# Shaping a minibinder against a SET domain protein

The target is a SET domain-containing protein from Aestuariispira insulae, and the sequence used may be just one domain of it. The site combines short strands with neighbouring loops.

Target sequence: MEKGPSQAGESVWTDDQIPDLPGKLSHRIDGIEVRETGSQTKGRGLFAIRPIPAKTVLDLSPVHIIPPADYRIIRDLGCRHHIFAWDQHNGEEISAAIAYGILSFCNHGDQPNARIARDMAGCRMALISTCDIRADEEITIRYFNTRFRDEPN

Starting design, a helical minibinder of 90 residues: MKKLSVQALDDAMQAFMDEIDKRGIPLENLTVEDTKEIAERFKKLSKSQLKVLGENLAYNIGMELAEKGMKKKAKKVAKNILKGFEEFIQ

A model of the two together, with the target as the first chain:
């Protein structure tokens, strides 16, 4: 019926946007690497060595789950850059995960070209391109701080 | 409806951010009306899910603006987002 611009917006938000993940415990394509960004504040970043098509699983690695009680202790520490919200417990508390993959070097971008996806059953985190990425382009995600009611500021 | 998983919440927030970009709206200029128009794309969510989404968007967009030195605009935009979702839910 309607195939115009509204179809594109609706297709962006679905559970089915995650590509099929490899069955191996971990996976990483050859075409990405860590480089110095030249920015003293950013330090290192993740970069494409060659062009990467959209919807490619770039990195898939096991995570270490941080239970809600432990996360509550560490969330106010300055080292939380590599700590991701993982799962909601009892509607109010969350667990978190430490990402061990090369995706942990992925900086924030206001116009990201990648995203993370949580493989809950496999306890893995994936980095997935969301658009075509050119050779030598930095790979970025948008960082979110996930909050549920009753968490301190 | 089920409560939002962390992944679904992140995906919804990213979709909201994508709509802002598609419409060419600078984050610091996001209004109550803009928020209500974009929230329409999430009308399948329950009232409680929409509330959680709005709270997380307000927090994350507010933090982004504050990190850019726009503390007053951060507070205004965060309030606009909350009000937009509250009005949409009604």
């Amino acid at each position: 019926m309607e195939k115009g611009p509204s179809q594109a917006g609706e297709s962006v938000w679905t559970d089915d946007q995650i590509p099929d993940l490899p069955g191996k415990l971990s996976h990483r394509i050859d075409g990405i690497e860590v480089r110095e960004t030249g920015s003293q504040t950013k330090g290192r970043g993740l970069f494409a060595i060659r062009p990467i098509p959209a919807k490619t699983v770039l990195d898939l690695s096991p995570v270490h789950i941080i239970p809600p009680a432990d996360y509550r202790i560490i969330r106010d520490l300055g080292c939380r850059h590599h700590i991701f919200a993982w799962d909601q417990h009892n509607g109010e508390e969350i667990s978190a995960a430490i990402a061990y993959g090369i995706l942990s070097f992925c900086n924030h971008g206001d116009q990201p070209n990648a995203r993370i996806a949580r493989d809950m059953a496999g306890c893995r985190m994936a980095l997935i391109s969301t658009c075509d990425i050119r050779a030598d382009e930095e790979i970025t995600i948008r960082y979110f701080n996930t909050r549920f009611r009753d968490e301190p500021n | 409806m089920k409560k939002l998983s962390v992944q679904a919440l992140d995906d919804a927030m990213q979709a909201f951010m994508d709509e802002i970009d598609k419409r060419g709206i600078p984050l610091e200029n996001l209004t109550v009306e803009d928020t209500k128009e974009i929230a329409e794309r999430f009308k399948k969510l329950s009232k409680s899910q929409l509330k959680v989404l709005g709270e997380n968007l307000a927090y994350n967009i507010g933090m982004e603006l504050a990190e850019k030195g726009m503390k007053k605009k951060a507070k205004k935009v965060a309030k606009n987002i909350l009000k937009g979702f509250e009005e949409f839910i009604q």

All structures and outcomes here come from computational prediction, not measurement. Substitutions are always in the binder, and each mutant is built from and compared with the working design, the best so far.

## Helices 1 and 3 and the target's loops

What happens when L9A/D10N in helix 1 is combined with N56A/E64K in helix 3? Predicted binding is sharply reduced. No reliable pose emerges, so only the old contacts offer clues. Binder D10 and E64 form salt bridges with target R118 and R142, while binder L9 and N56 touch target F148 and R147. Removing acids that face arginines is a plausible cost, though no single substitution can be blamed.

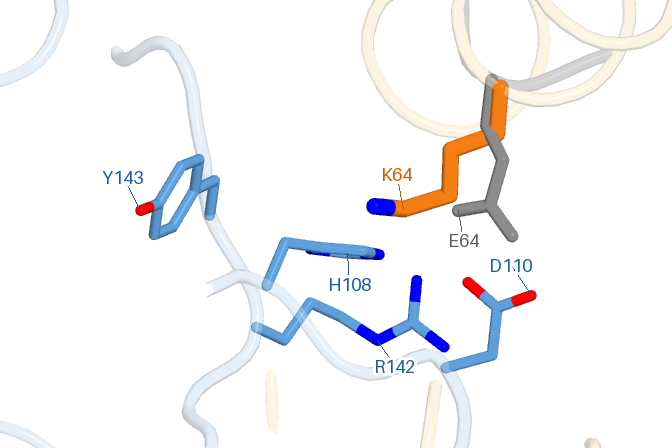
E64K, overlaid on the earlier pose near target H108, D110, R142 and Y143, with the old side chain gray, the new one orange and target residues blue. Each close-up shows one of several predicted models, with close polar atoms joined by dashes; the text counts only contacts that most of the models share.

How does L9V/E64L fare at two of the same positions? Predicted binding is essentially unchanged. Valine keeps the contact with target F148 and adds T146. Leucine gives up the salt bridge to target R142 but also removes an acid from beside target D110, so these effects may cancel. The starting design stays.

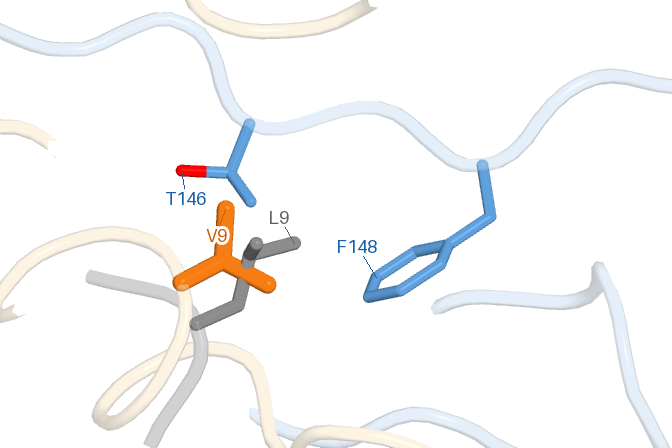
L9V beside target T146 and F148.

## The strand patch and the W13 loop

What do V6F in helix 1 and R41F in helix 2 do together? This mutant ranks higher and becomes the working design. The pose shifts, and binder F6 keeps valine's contacts with target A85, W86 and D87 while reaching Q88 and I94. Where binder R41 only grazed the target, phenylalanine lies along target S11, V12 and W13, with a backbone-to-backbone hydrogen bond to W13. Both rings probably bury more surface, but their contributions cannot be separated.

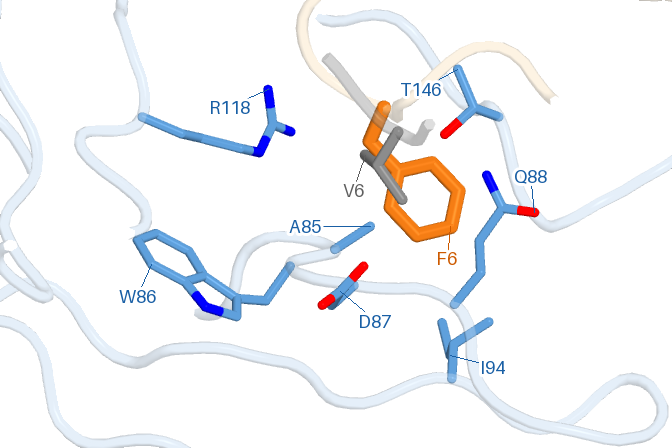
V6F among target A85, W86, D87, Q88, I94, R118 and T146.

What follows from M17K/F41L/N60R/K68R, spread over three helices? The modelled interaction gets much weaker, and the binder has no dependable placement. Lysine replaces a methionine resting on target R142, inviting repulsion. The mutant also removes the ring at binder position 41 and the asparagine that hydrogen-bonds to the backbone of target N145. K68R at least preserves the charge facing target D110.

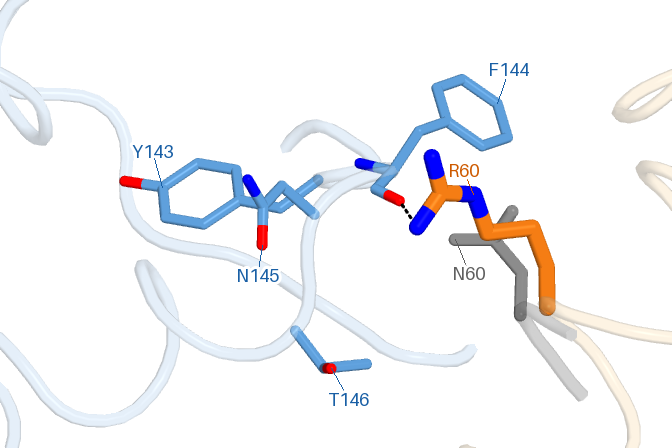
N60R near target Y143, F144, N145 and T146.

## The face around R115, R118 and R142

Does D11E/E55Q, in helices 1 and 3, make a difference? It is predicted to be neutral and is not kept. Glutamate makes the same salt bridge to target R115 as aspartate, suggesting that either length serves. Binder position 55 has no lasting target contact in either form.

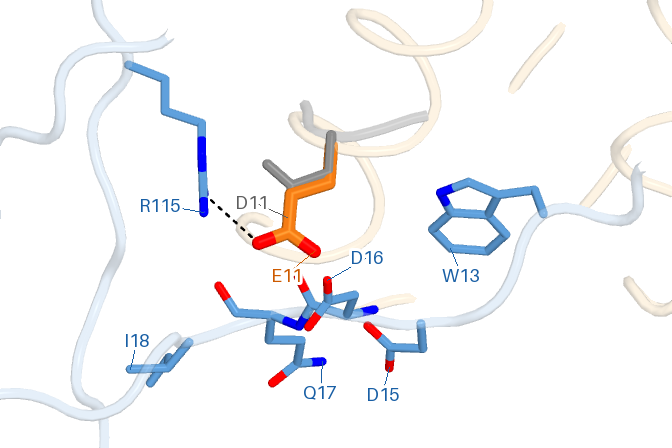
D11E with target R115, W13 and nearby loop residues.

How does the complex respond to L4I/Q7Y/E55D/K75R? The combination is predicted to destabilize it severely, leaving the pose uncertain. Binder positions 55 and 75 make no consistent target contact, and L4 bonds to target Q88 through its backbone. Suspicion therefore falls on losing binder Q7, which hydrogen-bonds to the backbone of target I116 and R118. A bulky tyrosine is unlikely to reproduce that amide's geometry.

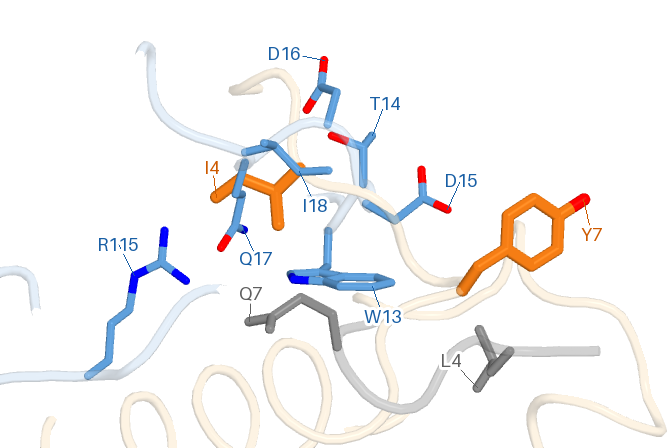
Q7Y and L4I, overlaid on the earlier pose, with target R115 and the stretch from W13 to I18.

What about M17Y/Y59W, which puts larger side chains on helices 1 and 3? Predicted binding is improved, and both substitutions are carried forward. Binder Y17 keeps methionine's contact with target R142 and adds F144; aromatic rings generally pair well with both kinds of residue. Binder W59 retains target N145 but exchanges F148 and R149 for R147. Binder Q14 also gains a hydrogen bond to target R142, so the benefit has several possible sources.

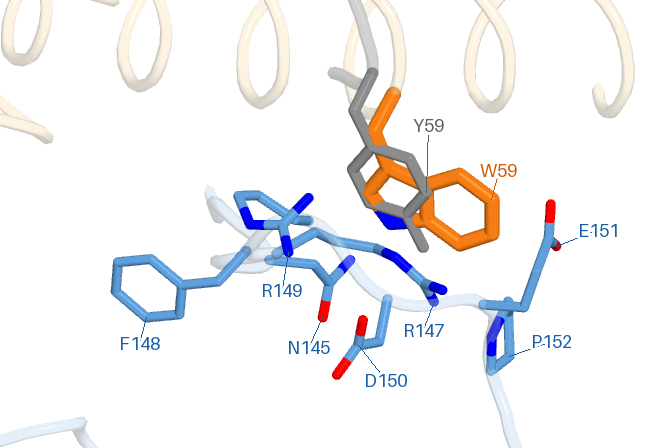
Y59W beside target N145 and the stretch from R147 to P152.

Where does D10M/Y17E, both in helix 1, leave the design? It ranks far lower. Methionine still touches target F144 but cannot keep the salt bridge to R118. Binder E17 might seem a natural partner for target R142, yet it makes no stable contact where tyrosine packed. The binder also shifts, and its F6 loses target I94.

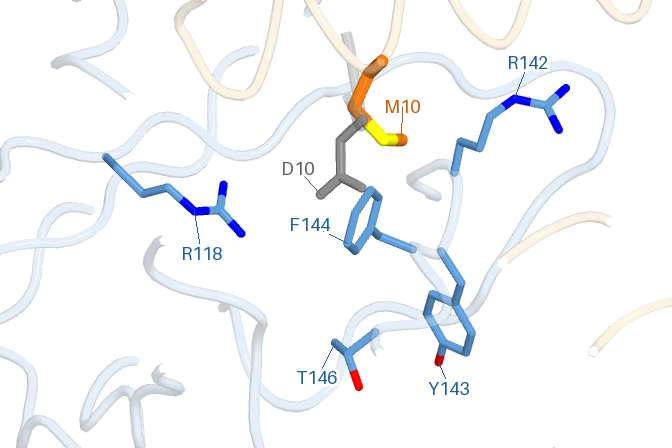
D10M near target R118, R142, Y143, F144 and T146.

And what of D10E together with W59F/E64N/K68W in helix 3? The modelled interaction gets stronger, making this the working design. Binder E10 preserves aspartate's contacts with target R118 and F144, and F59 keeps target N145 while dropping R147. Binder N64 and W68 give up salt bridges to target R142 and D110 and only brush them. Removing the repulsion between binder E64 and target D110 may help, but the contacts do not clearly explain the gain.

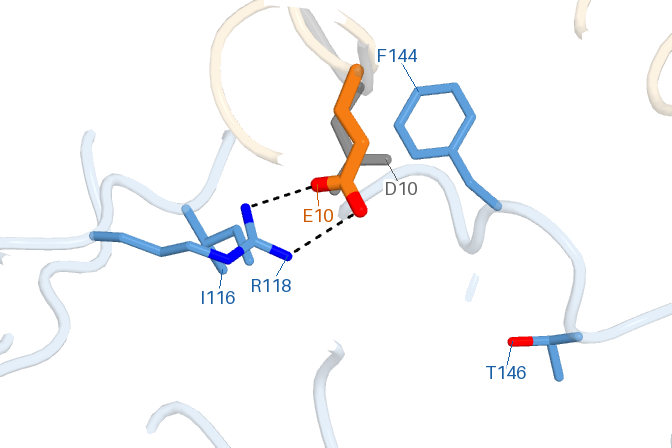
D10E with target I116, R118, F144 and T146.

## The N145 loop, the strands and the W13 loop

What is the effect of A15R in helix 1 with G54A/M63E/W68K in helix 3? The set is predicted to be deleterious. Arginine barely reaches target W13, against which the small alanine packed. Binder E63 gains a hydrogen bond to target N145, but K68 does not recover its salt bridge and position 54 stays out of contact. The pose moves and binder F41 loses its backbone bond to target W13, perhaps because arginine crowds that loop.

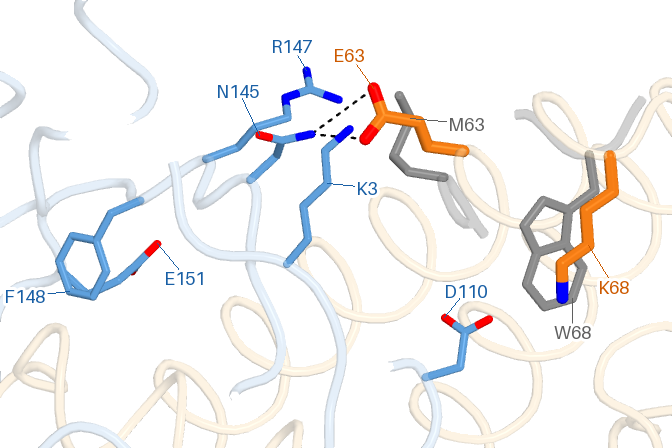
M63E and W68K near target D110, N145, R147 and F148.

How do the neighbouring helix 1 substitutions F6L/Q7E behave? Predicted binding is greatly reduced. Leucine remains on the strand patch but loses target Q88. Glutamate forms a salt bridge with target R115 in place of glutamine's hydrogen bonds to I116 and R118, and the pose shifts. A new charge pair evidently does not ensure a better prediction, though either substitution could be responsible.

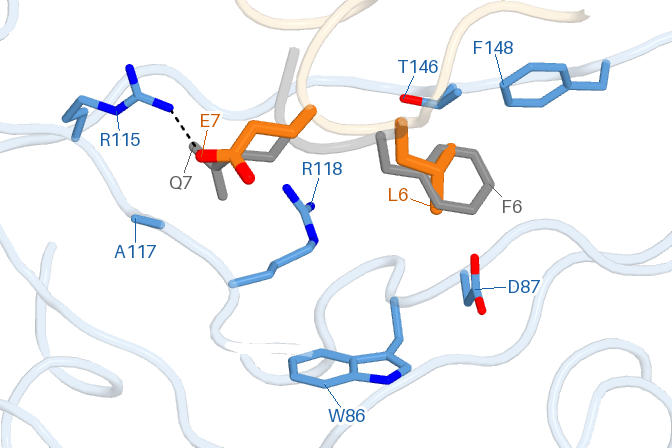
F6L and Q7E with target W86, D87, R115, A117 and R118.

What comes of S5N, just before helix 1, paired with F59Y in helix 3? The mutant ranks lower. Serine's faint contact with target Q88 disappears, while tyrosine keeps target N145 and adds R147. These local changes explain little. More suggestive is a shifted pose in which binder L4 and F41 lose their backbone bonds to target Q88 and W13.

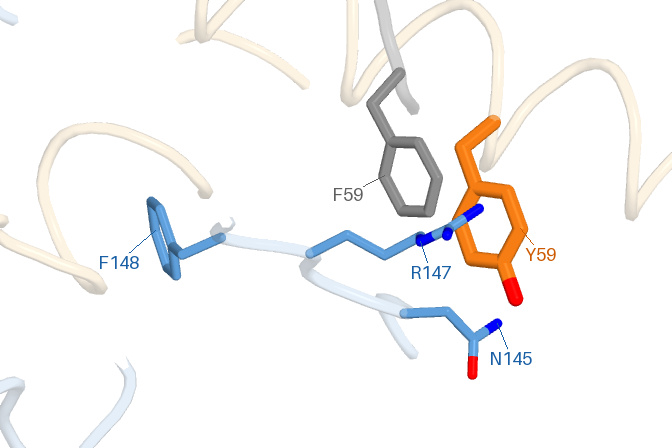
F59Y beside target N145, R147 and F148.

Does anything change with M1P/F59L, at the chain's start and in helix 3? Predicted binding stays about level, so the working design stands. Binder position 1 remains clear of the target, and leucine covers target N145, as phenylalanine does, plus R147. Position 59 apparently does not require a ring.

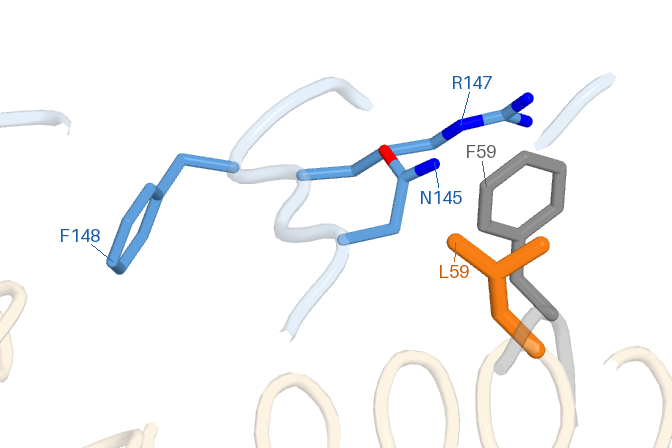
F59L beside target N145, R147 and F148.

How is M13L/F41K, in helices 1 and 2, received? It is predicted to destabilize the complex. Leucine still packs against target F144, as methionine does. Lysine, however, only skims target A8 and E10, losing phenylalanine's contact with S11 and the backbone bond to W13. Position 41 is the likelier cause, since the starting arginine also barely engaged this loop.

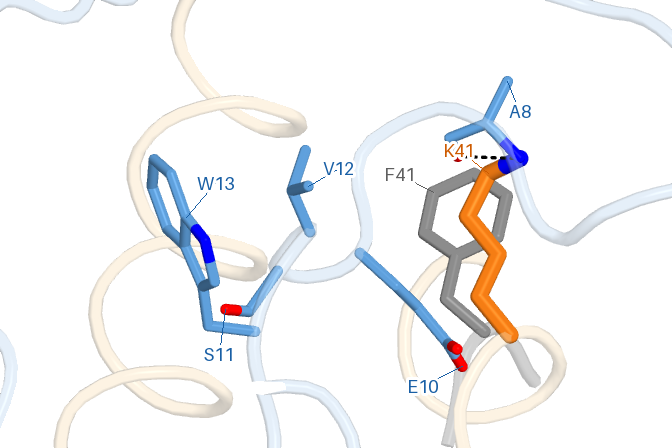
F41K near target A8, E10, S11, V12 and W13.

## Helix 1 and the F144 loop

What does S5G/M13Q do, before and within helix 1? The modelled interaction gets weaker. Glycine loses serine's light contact with target Q88 and may loosen the start of the helix. Glutamine still meets target F144, but a polar amide is probably a poorer partner for that ring than methionine.

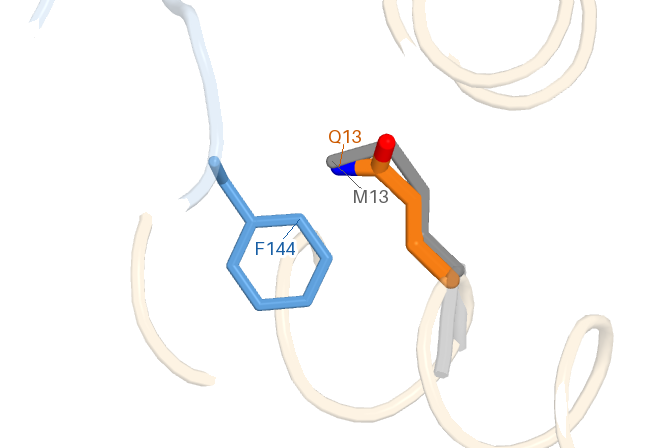
M13Q beside target F144.

What if F6L is paired with Q14F, further along helix 1? This mutant ranks much lower. Leucine loses target D87, Q88 and I94 and leans toward R118, T146 and F148. Binder F14 swaps the hydrogen bond to target R142 for packing on P112 and T130. Both mutants containing F6L fare poorly, which hints that the ring matters, although neither tests it alone.

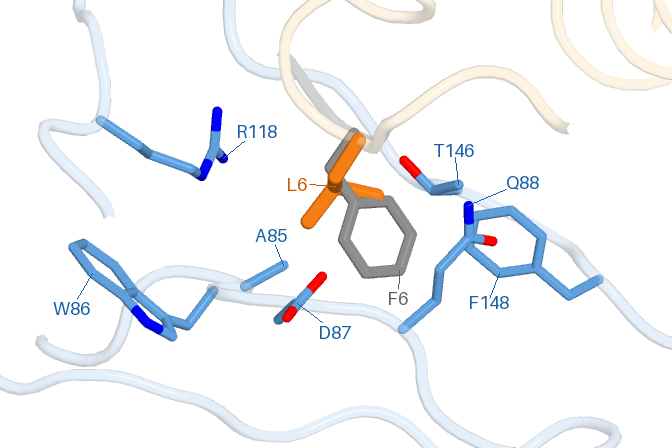
F6L among target A85, W86, D87, Q88, R118, T146 and F148.

How does E10M/N60L, in helices 1 and 3, turn out? It is predicted to be strongly deleterious, and no convincing pose is found. These nonpolar side chains cannot replace binder E10's salt bridge to target R118 or N60's hydrogen bond to the backbone of target N145. Losing both polar anchors is a likely explanation.

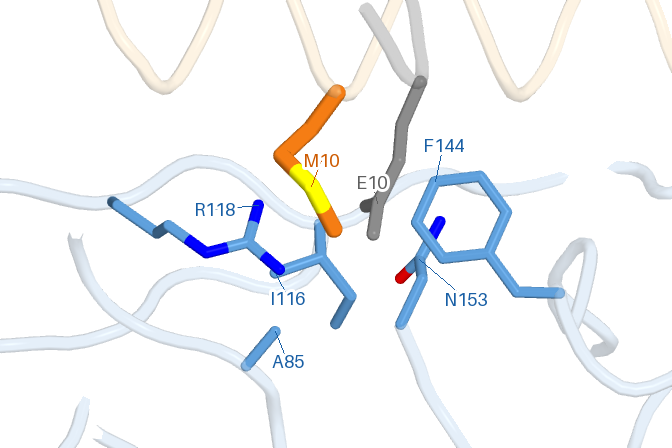
E10M near target A85, I116, R118, F144 and N153.

## What this target wants

The best design carries V6F/D10E/M17Y/R41F/Y59F/E64N/K68W. It ranks far above the start, and its interface is predicted with confidence.

Final sequence: MKKLSFQALEDAMQAFYDEIDKRGIPLENLTVEDTKEIAEFFKKLSKSQLKVLGENLAFNIGMNLAEWGMKKKAKKVAKNILKGFEEFIQ

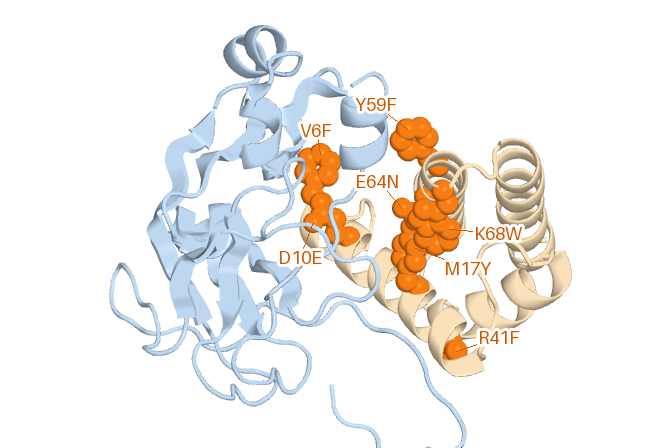
The whole final complex, with the target pale blue, the binder pale orange and side chains that differ from the start as orange spheres.

Because substitutions came in groups, preferences at single positions are inferences. The predictions favor an interface carried mainly by binder helix 1: phenylalanine at 6 on the target's A85 to Q88 strand, glutamine at 7 for the backbone of target I116 and R118, and acids at 10 and 11 for target R118 and R115. Further along, they favor methionine at 13 against target F144, with glutamine at 14 and tyrosine at 17 beside target R142.

Around target W13, they favor phenylalanine at binder 41 and small alanines at 12 and 15. At target N145, they favor asparagine at binder 60 and a hydrophobic residue such as phenylalanine or leucine at 59. Salt bridges from binder 64 and 68 appear dispensable.

The changes to avoid, judging by the lower-ranked mutants, are removing the acid at binder 10, replacing the amides at 7, 14 or 60, shrinking the rings at 6 or 41, and putting charged side chains at 15, 17 or 41.